User: The target is the Tachylectin 2 domain-containing protein from Kitasatospora aureofaciens.

Target sequence: MRGARDRGRVALYTGAGDGWTQVRGATDRVFTSRTTLYATDLTTGDIEQYDRGRGTWTRIGGPGATFAATDDHLYGVSPDHSGVFEYTGANGAWTEIGGPVAP

Starting binder: QGETVTFILFDEDTDRLHLIEGDSPEKIINSIKKGIKLTKSPKLKKKLKDMLKFIEKNGKEVINELLQ

Co-folded model of the target and the binder:
Amino acid sequence: MRGARDRGRVALYTGAGDGWTQVRGATDRVFTSRTTLYATDLTTGDIEQYDRGRGTWTRIGGPGATFAATDDHLYGVSPDHSGVFEYTGANGAWTEIGGPVAP
Amino acid sequence: QGETVTFILFDEDTDRLHLIEGDSPEKIINSIKKGIKLTKSPKLKKKLKDMLKFIEKNGKEVINELLQ
Repeated sequence: MRGARDRGRVALYTGAGDGWTQVRGATDRVFTSRTTLYATDLTTGDIEQYDRGRGTWTRIGGPGATFAATDDHLYGVSPDHSGVFEYTGANGAWTEIGGPVAP
Repeated sequence: QGETVTFILFDEDTDRLHLIEGDSPEKIINSIKKGIKLTKSPKLKKKLKDMLKFIEKNGKEVINELLQ
């Protein structure tokens, strides 16, 4: 079963000694763009974005078959593999950029 | 086993997040050492060296607690 290795905790390291703060438990997978941290929730599968200024997570979408981040963008494949989407960067809004992909 | 701890470090020289993760203290230590060797960022290298020093001194017990 492949999902067990992805469960875990996420911490930010502040750069001094034992200076880290756990910012999330219950995490399925972690993704980073250049400056932005994303995670999928272990229970719901939702994709969430970390706001470093506020110290909070915001849901930006529901489950996907997979997600991937580049330096500047977050992408997701719909659960039924019928479309590929790019996150616009705001308000949980996604733009379809491609059609069906192989599972 | 299947649980992983992920550490996120901010690299001020390149404005990037850097990821250290592993399912054992040894994998985390090795990931840090690799980052120290490969990075060209002085600030990230210093953070990684400080993190490694702490984990080698005290941190296998701490990492094991985080892994449960």

Model: All structures and outcomes here are computed, and none comes from a binding measurement.

User: Does M51F, in the binder's second helix, compromise recognition of the target?

Model: Met51 has no dependable contacts, since the starting binder cannot be placed reliably on the target. Predicted recognition is essentially unaffected. The mutant also lacks a clear pose, so the parent sequence stays.

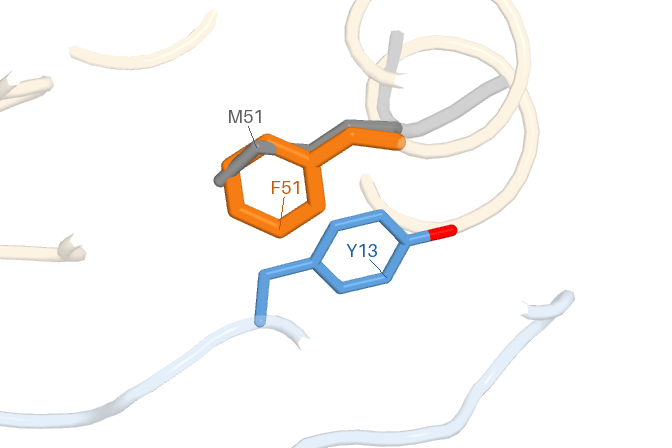
M51F near target Tyr13, with the old side chain gray, the new one orange and target residues blue. Throughout, dashed lines are the polar contacts of just the one model drawn; the text counts only contacts that most of the models share.

User: How would E3F+L19Q change engagement with the target?

Model: Binder Glu3, in the N-terminal loop, and Leu19, in the second strand, have no established partners. The pair leaves predicted engagement about unchanged. The pose remains uncertain, and neither substitution is kept.

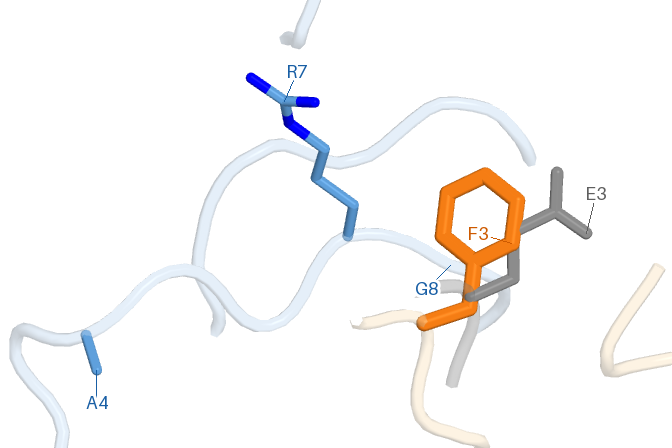
E3F with target Ala4, Arg7 and Gly8.

User: Is it correct that E3D outperforms the parent sequence?

Model: This shortens the binder's still unplaced Glu3 while preserving its charge. No, predicted performance is on par. No convincing pose emerges, and Glu3 stays.

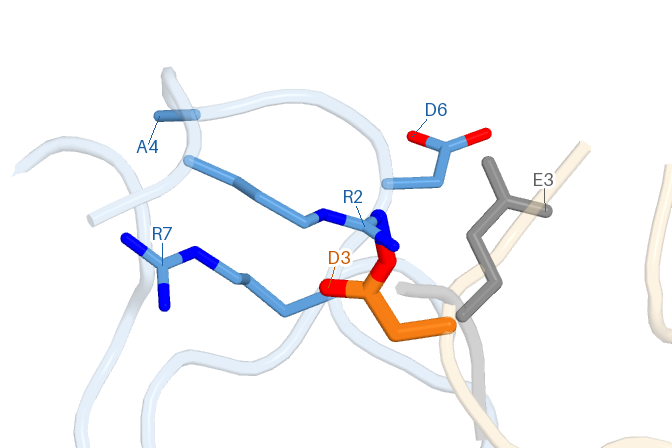
E3D with target Arg2, Ala4, Asp6 and Arg7.

User: Does E3F+L67K cost us anything in binding?

Model: Neither Glu3 nor Leu67, at the end of the binder's second helix, has a defined contact. No, the predicted gain is large, and this becomes the parent sequence. Phe3 lies against target Arg7, Gly8 and Arg9, while Lys67 forms a backbone hydrogen bond to Arg9. An aromatic ring plausibly suits the flat surfaces of arginine and glycine. Still, Phe3 brought no gain alongside L19Q, and L67K is untested alone, so the credit goes to the pair.

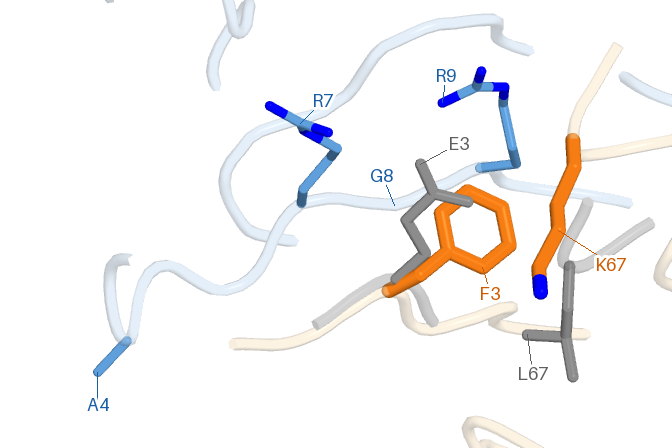
E3F+L67K with target Ala4, Arg7, Gly8 and Arg9.

User: Categorise Q1L+F3L: affinity-enhancing, affinity-reducing or affinity-neutral.

Model: In the binder's loop, Gln1 grazes target Gly3 and Ala4, and Phe3 covers Arg7 through Arg9. The pair is predicted to be strongly affinity-reducing and is dropped. Leu1 finds no stable partner, and Leu3 reaches only Arg7. Binder Thr6 also loses target Val30, and Lys67 its bond to Arg9. Losing the broad ring is a likely cause, though the substitutions are not separated.

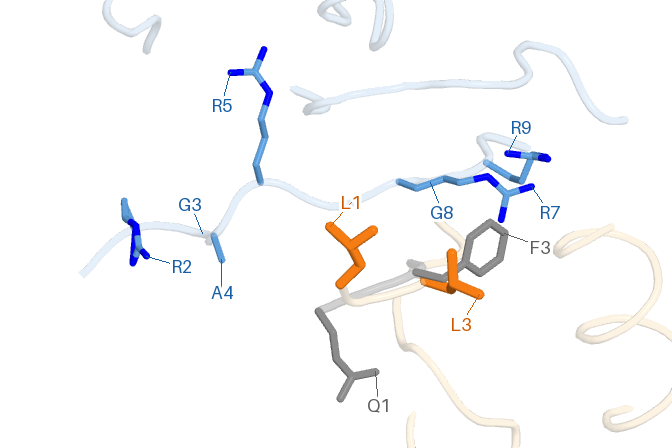
Q1L+F3L with target Arg2 through Arg5 and Arg7 through Arg9.

User: In your opinion, does E65T push affinity up or down?

Model: Glu65, in the binder's second helix, rests against target Trp20. Predicted affinity seems to move in neither direction. Thr65 touches the same ring, suggesting that this contact does not need a negative charge. The parent sequence stays.

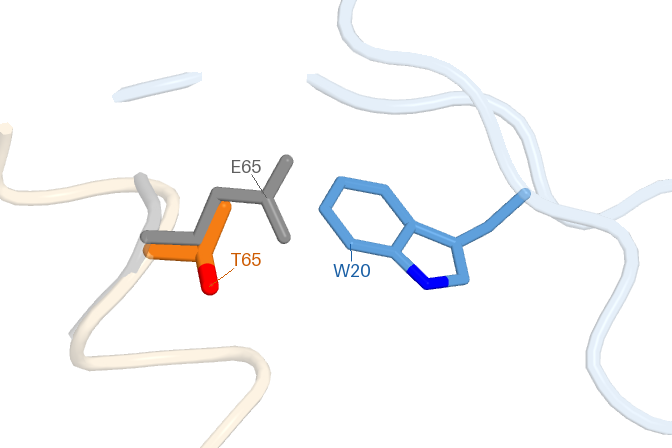
E65T beside target Trp20.

User: Does V62W compromise recognition?

Model: Val62, a turn earlier in the binder's helix, also leans on target Trp20. Yes, predicted recognition is severely compromised, so valine stays. The mutant has no reliable pose, perhaps because a bulky indole cannot fit where a compact side chain meets the target's ring.

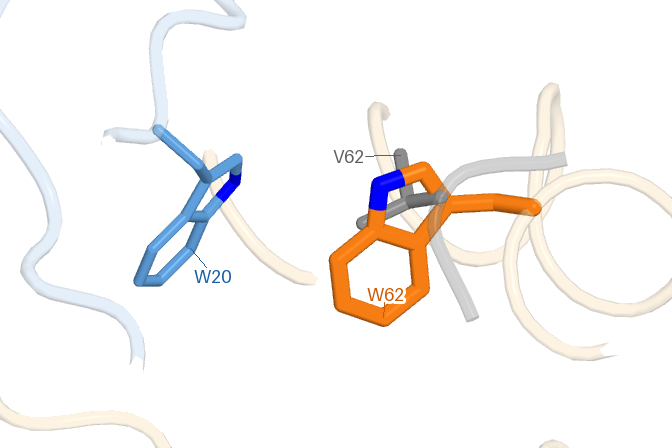
V62W beside target Trp20.

User: How would L17R change engagement?

Model: Leu17, in the binder's second strand, nestles against target Thr32, Thr35, Thr36 and Leu37, with a main-chain hydrogen bond to Arg34. The substitution greatly weakens predicted engagement and is discarded. Arg17 hydrogen-bonds to the Thr35 backbone and touches Thr36, and binder Ile8 gains target Val10. However, leucine's other contacts vanish, and the new positive charge sits near target Arg52. Poorer fit and repulsion probably both contribute.

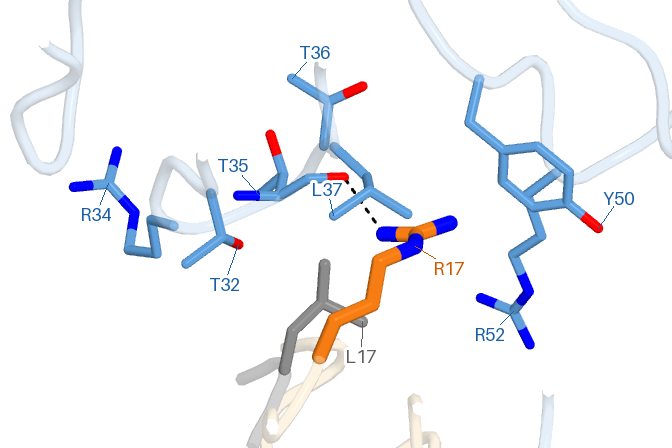
L17R with target Thr32, Arg34 through Leu37, Tyr50 and Arg52.

User: Is it correct that F54R+E65K outperforms the parent sequence?

Model: On the binder's second helix, Phe54 covers target Gly17, Asp18 and Trp20, and Glu65 touches Trp20. No, it is predicted to underperform by a wide margin and is not kept. The pose becomes uncertain. Position 65 tolerates threonine, which casts suspicion on losing the Phe54 ring, but lysine could also be harmful.

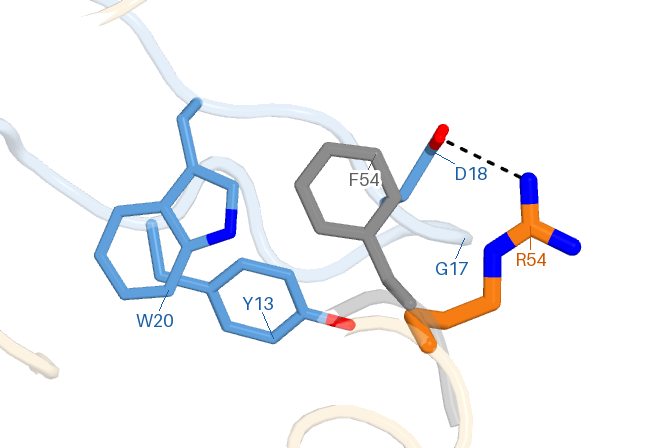
The F54R substitution with target Tyr13, Gly17, Asp18 and Trp20.

User: Does D50N cost us any binding?

Model: Asp50, in the same binder helix, only brushes target Tyr13, Gly15, Ala16 and Gly17. No, it gains predicted binding and joins the parent sequence. Asn50 hydrogen-bonds to the backbone of target Gly15, and binder Phe54 now reaches Tyr13. Unlike aspartate, asparagine can donate a side-chain hydrogen bond, which probably suits this loop's backbone carbonyls.

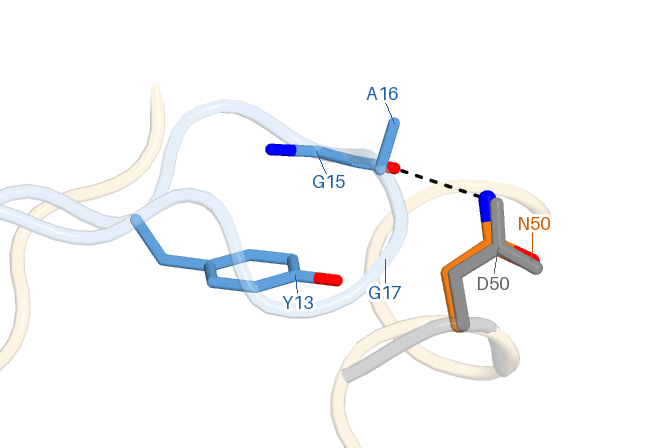
D50N with target Tyr13, Gly15, Ala16 and Gly17.

User: How would you categorise the effect of Q1Y+F7Y on affinity?

Model: Binder Gln1 now has no lasting contact, while Phe7, in the first strand, sits against target Ala11. The pair is sharply affinity-reducing in the predictions and is set aside. No dependable pose remains. An added hydroxyl at position 7 may fit poorly in a nonpolar spot, although Tyr1 cannot be ruled out.

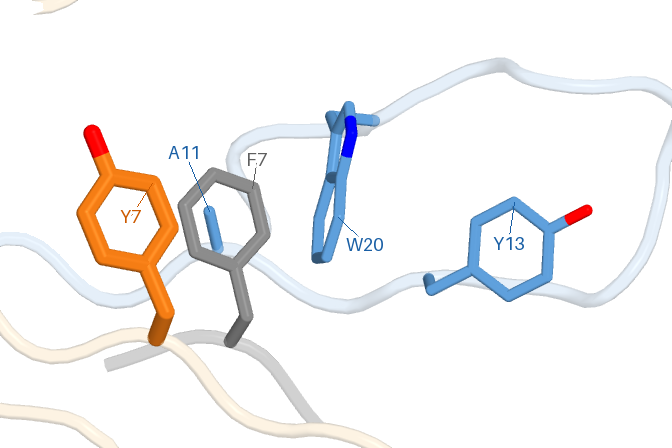
The F7Y substitution with target Ala11, Tyr13 and Trp20.

User: Would you say L66I pushes affinity up or down?

Model: Leu66, late in the binder's second helix, contacts target Arg9, Trp20 and Gln22 and makes a backbone hydrogen bond to Arg9. Predicted affinity goes down, so leucine stays. Ile66 still touches Arg9 and Trp20 but loses Gln22 and the hydrogen bond, and binder Thr6 loses target Val30. Branching closer to the backbone probably alters how the helix end sits.

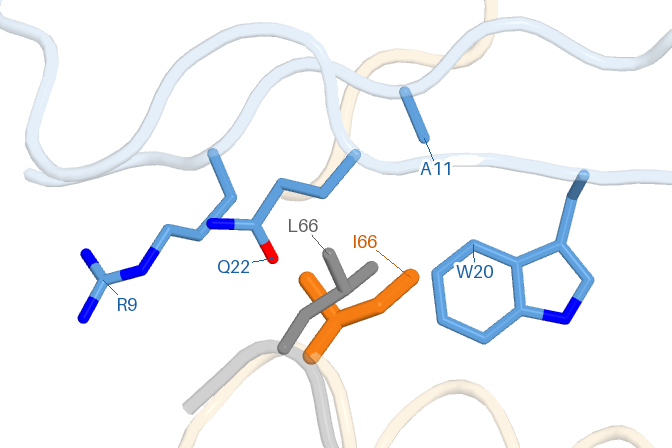
L66I with target Arg9, Ala11, Trp20 and Gln22.

User: Does M51I compromise recognition?

Model: In the current parent sequence, Met51 lies against target Tyr13. Yes, predicted recognition suffers badly, and methionine is retained. The mutant cannot be placed with confidence. A flexible, unbranched chain may adapt to the tyrosine better than stiff isoleucine. The earlier M51F says little here, since its parent had no pose to lose.

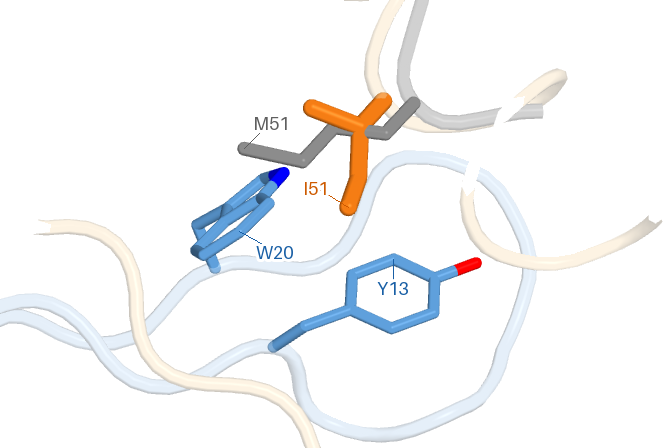
M51I with target Tyr13 and Trp20.

User: How would R16P change engagement?

Model: Arg16, in the binder's second strand, forms a salt bridge with target Asp71 and lies against Arg34 despite their like charges. The substitution weakens predicted engagement and is not adopted. Pro16 only skims Arg34, and the salt bridge is gone. Binder Phe10 gains target Leu12, and Asn50 a backbone hydrogen bond to Tyr13, but these apparently fail to compensate. Proline may also distort the strand.

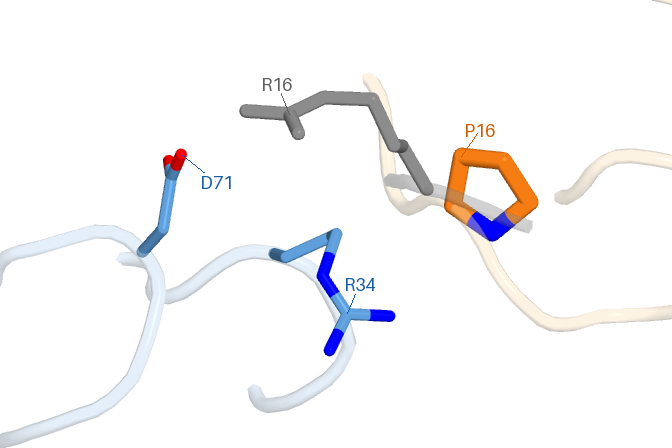
R16P with target Arg34 and Asp71.

User: Is it correct that F54N outperforms the parent sequence?

Model: Binder Phe54 spans target Tyr13, Gly17, Asp18 and Trp20. No, the mutant is predicted to fall far short, so phenylalanine stays. Asn54 touches only Asp18, and binder Thr4 loses its main-chain bond to target Arg7. This single substitution suggests that the patch needs a large nonpolar surface, consistent with the F54R+E65K result.

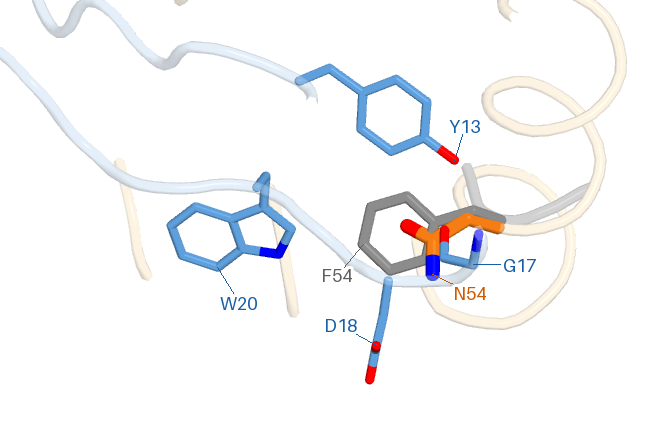
F54N with target Tyr13, Gly17, Asp18 and Trp20.

User: Does L17Y+M51A cost us any binding?

Model: Binder Leu17 touches target Thr32 and Thr35 through Leu37 and bonds to the Arg34 backbone, while Met51 meets Tyr13. Yes, much predicted binding is lost, and both are rejected. Ala51 still touches Tyr13, but Tyr17, like Arg17 before it, loses Thr32 and the Arg34 bond. Binder Arg16 also slips off Arg34, although Asp15 gains packing and a main-chain bond with target Thr35, and Ile8 reaches target Val10. A larger residue at 17 may displace the strand, but the smaller one at 51 could share the blame.

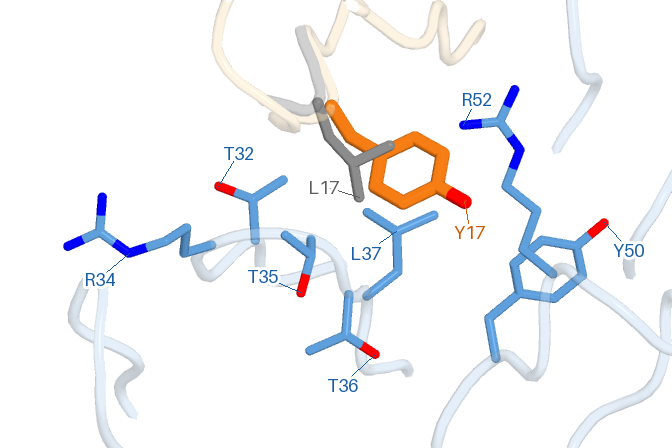
The L17Y substitution with target Thr32, Arg34 through Leu37, Tyr50 and Arg52.

User: How would you categorise L19Q on its own?

Model: Leu19, in the binder's second strand, rests on target Thr32. The substitution is predicted to be affinity-enhancing and is carried forward. Gln19 hydrogen-bonds to Thr32, so an amide seems a better partner than a hydrocarbon for this hydroxyl-bearing residue. It brought no gain earlier with E3F, perhaps because that mutant had no settled pose in which to make the bond.

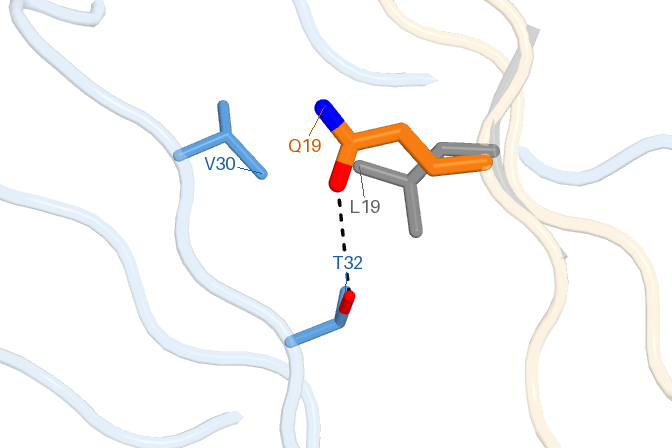
L19Q with target Val30 and Thr32.

User: Which design comes out best overall?

Model: The one carrying E3F+L19Q+D50N+L67K, which has a confidently modelled interface and far better predicted binding than the start.

Its sequence: QGFTVTFILFDEDTDRLHQIEGDSPEKIINSIKKGIKLTKSPKLKKKLKNMLKFIEKNGKEVINELKQ

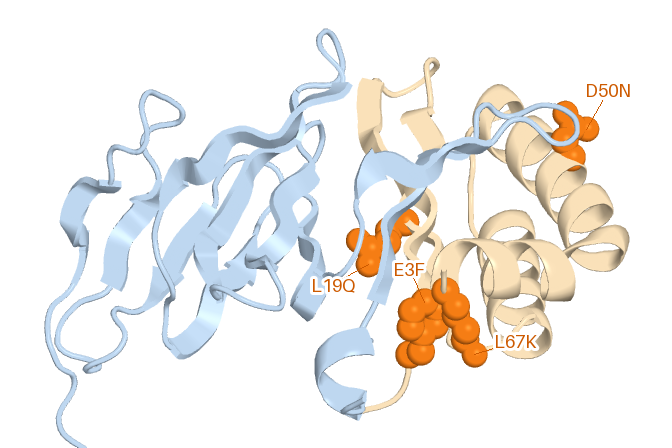
The final complex, with the target pale blue, the binder pale orange and side chains that differ from the start as orange spheres.

User: What does this target want from a binder?

Model: The predictions favor a strand that pairs with the target's own, with binder Thr4, Thr6 and Ile8 making main-chain hydrogen bonds along target Arg7, Arg9, Ala11 and Tyr13. Around it they favor Phe3 over target Arg7 through Arg9, Phe7 on Ala11 and Lys67 near Arg9, though these were only changed in pairs.

In the binder's second strand, they favor Arg16 for the salt bridge to target Asp71, a moderately sized nonpolar Leu17 against Thr35 through Leu37, and a polar Gln19 facing Thr32. In the second helix, they favor the neutral amide of Asn50 by target Gly15 and flexible Met51 on Tyr13, with aromatic Phe54, compact Val62 and Leu66 gathered around Trp20. Position 65 accepts glutamate or threonine.

They disfavor, in the binder, proline at 16, positive charge or extra bulk at 17, isoleucine at 51 or 66, polar side chains at 54 and tryptophan at 62.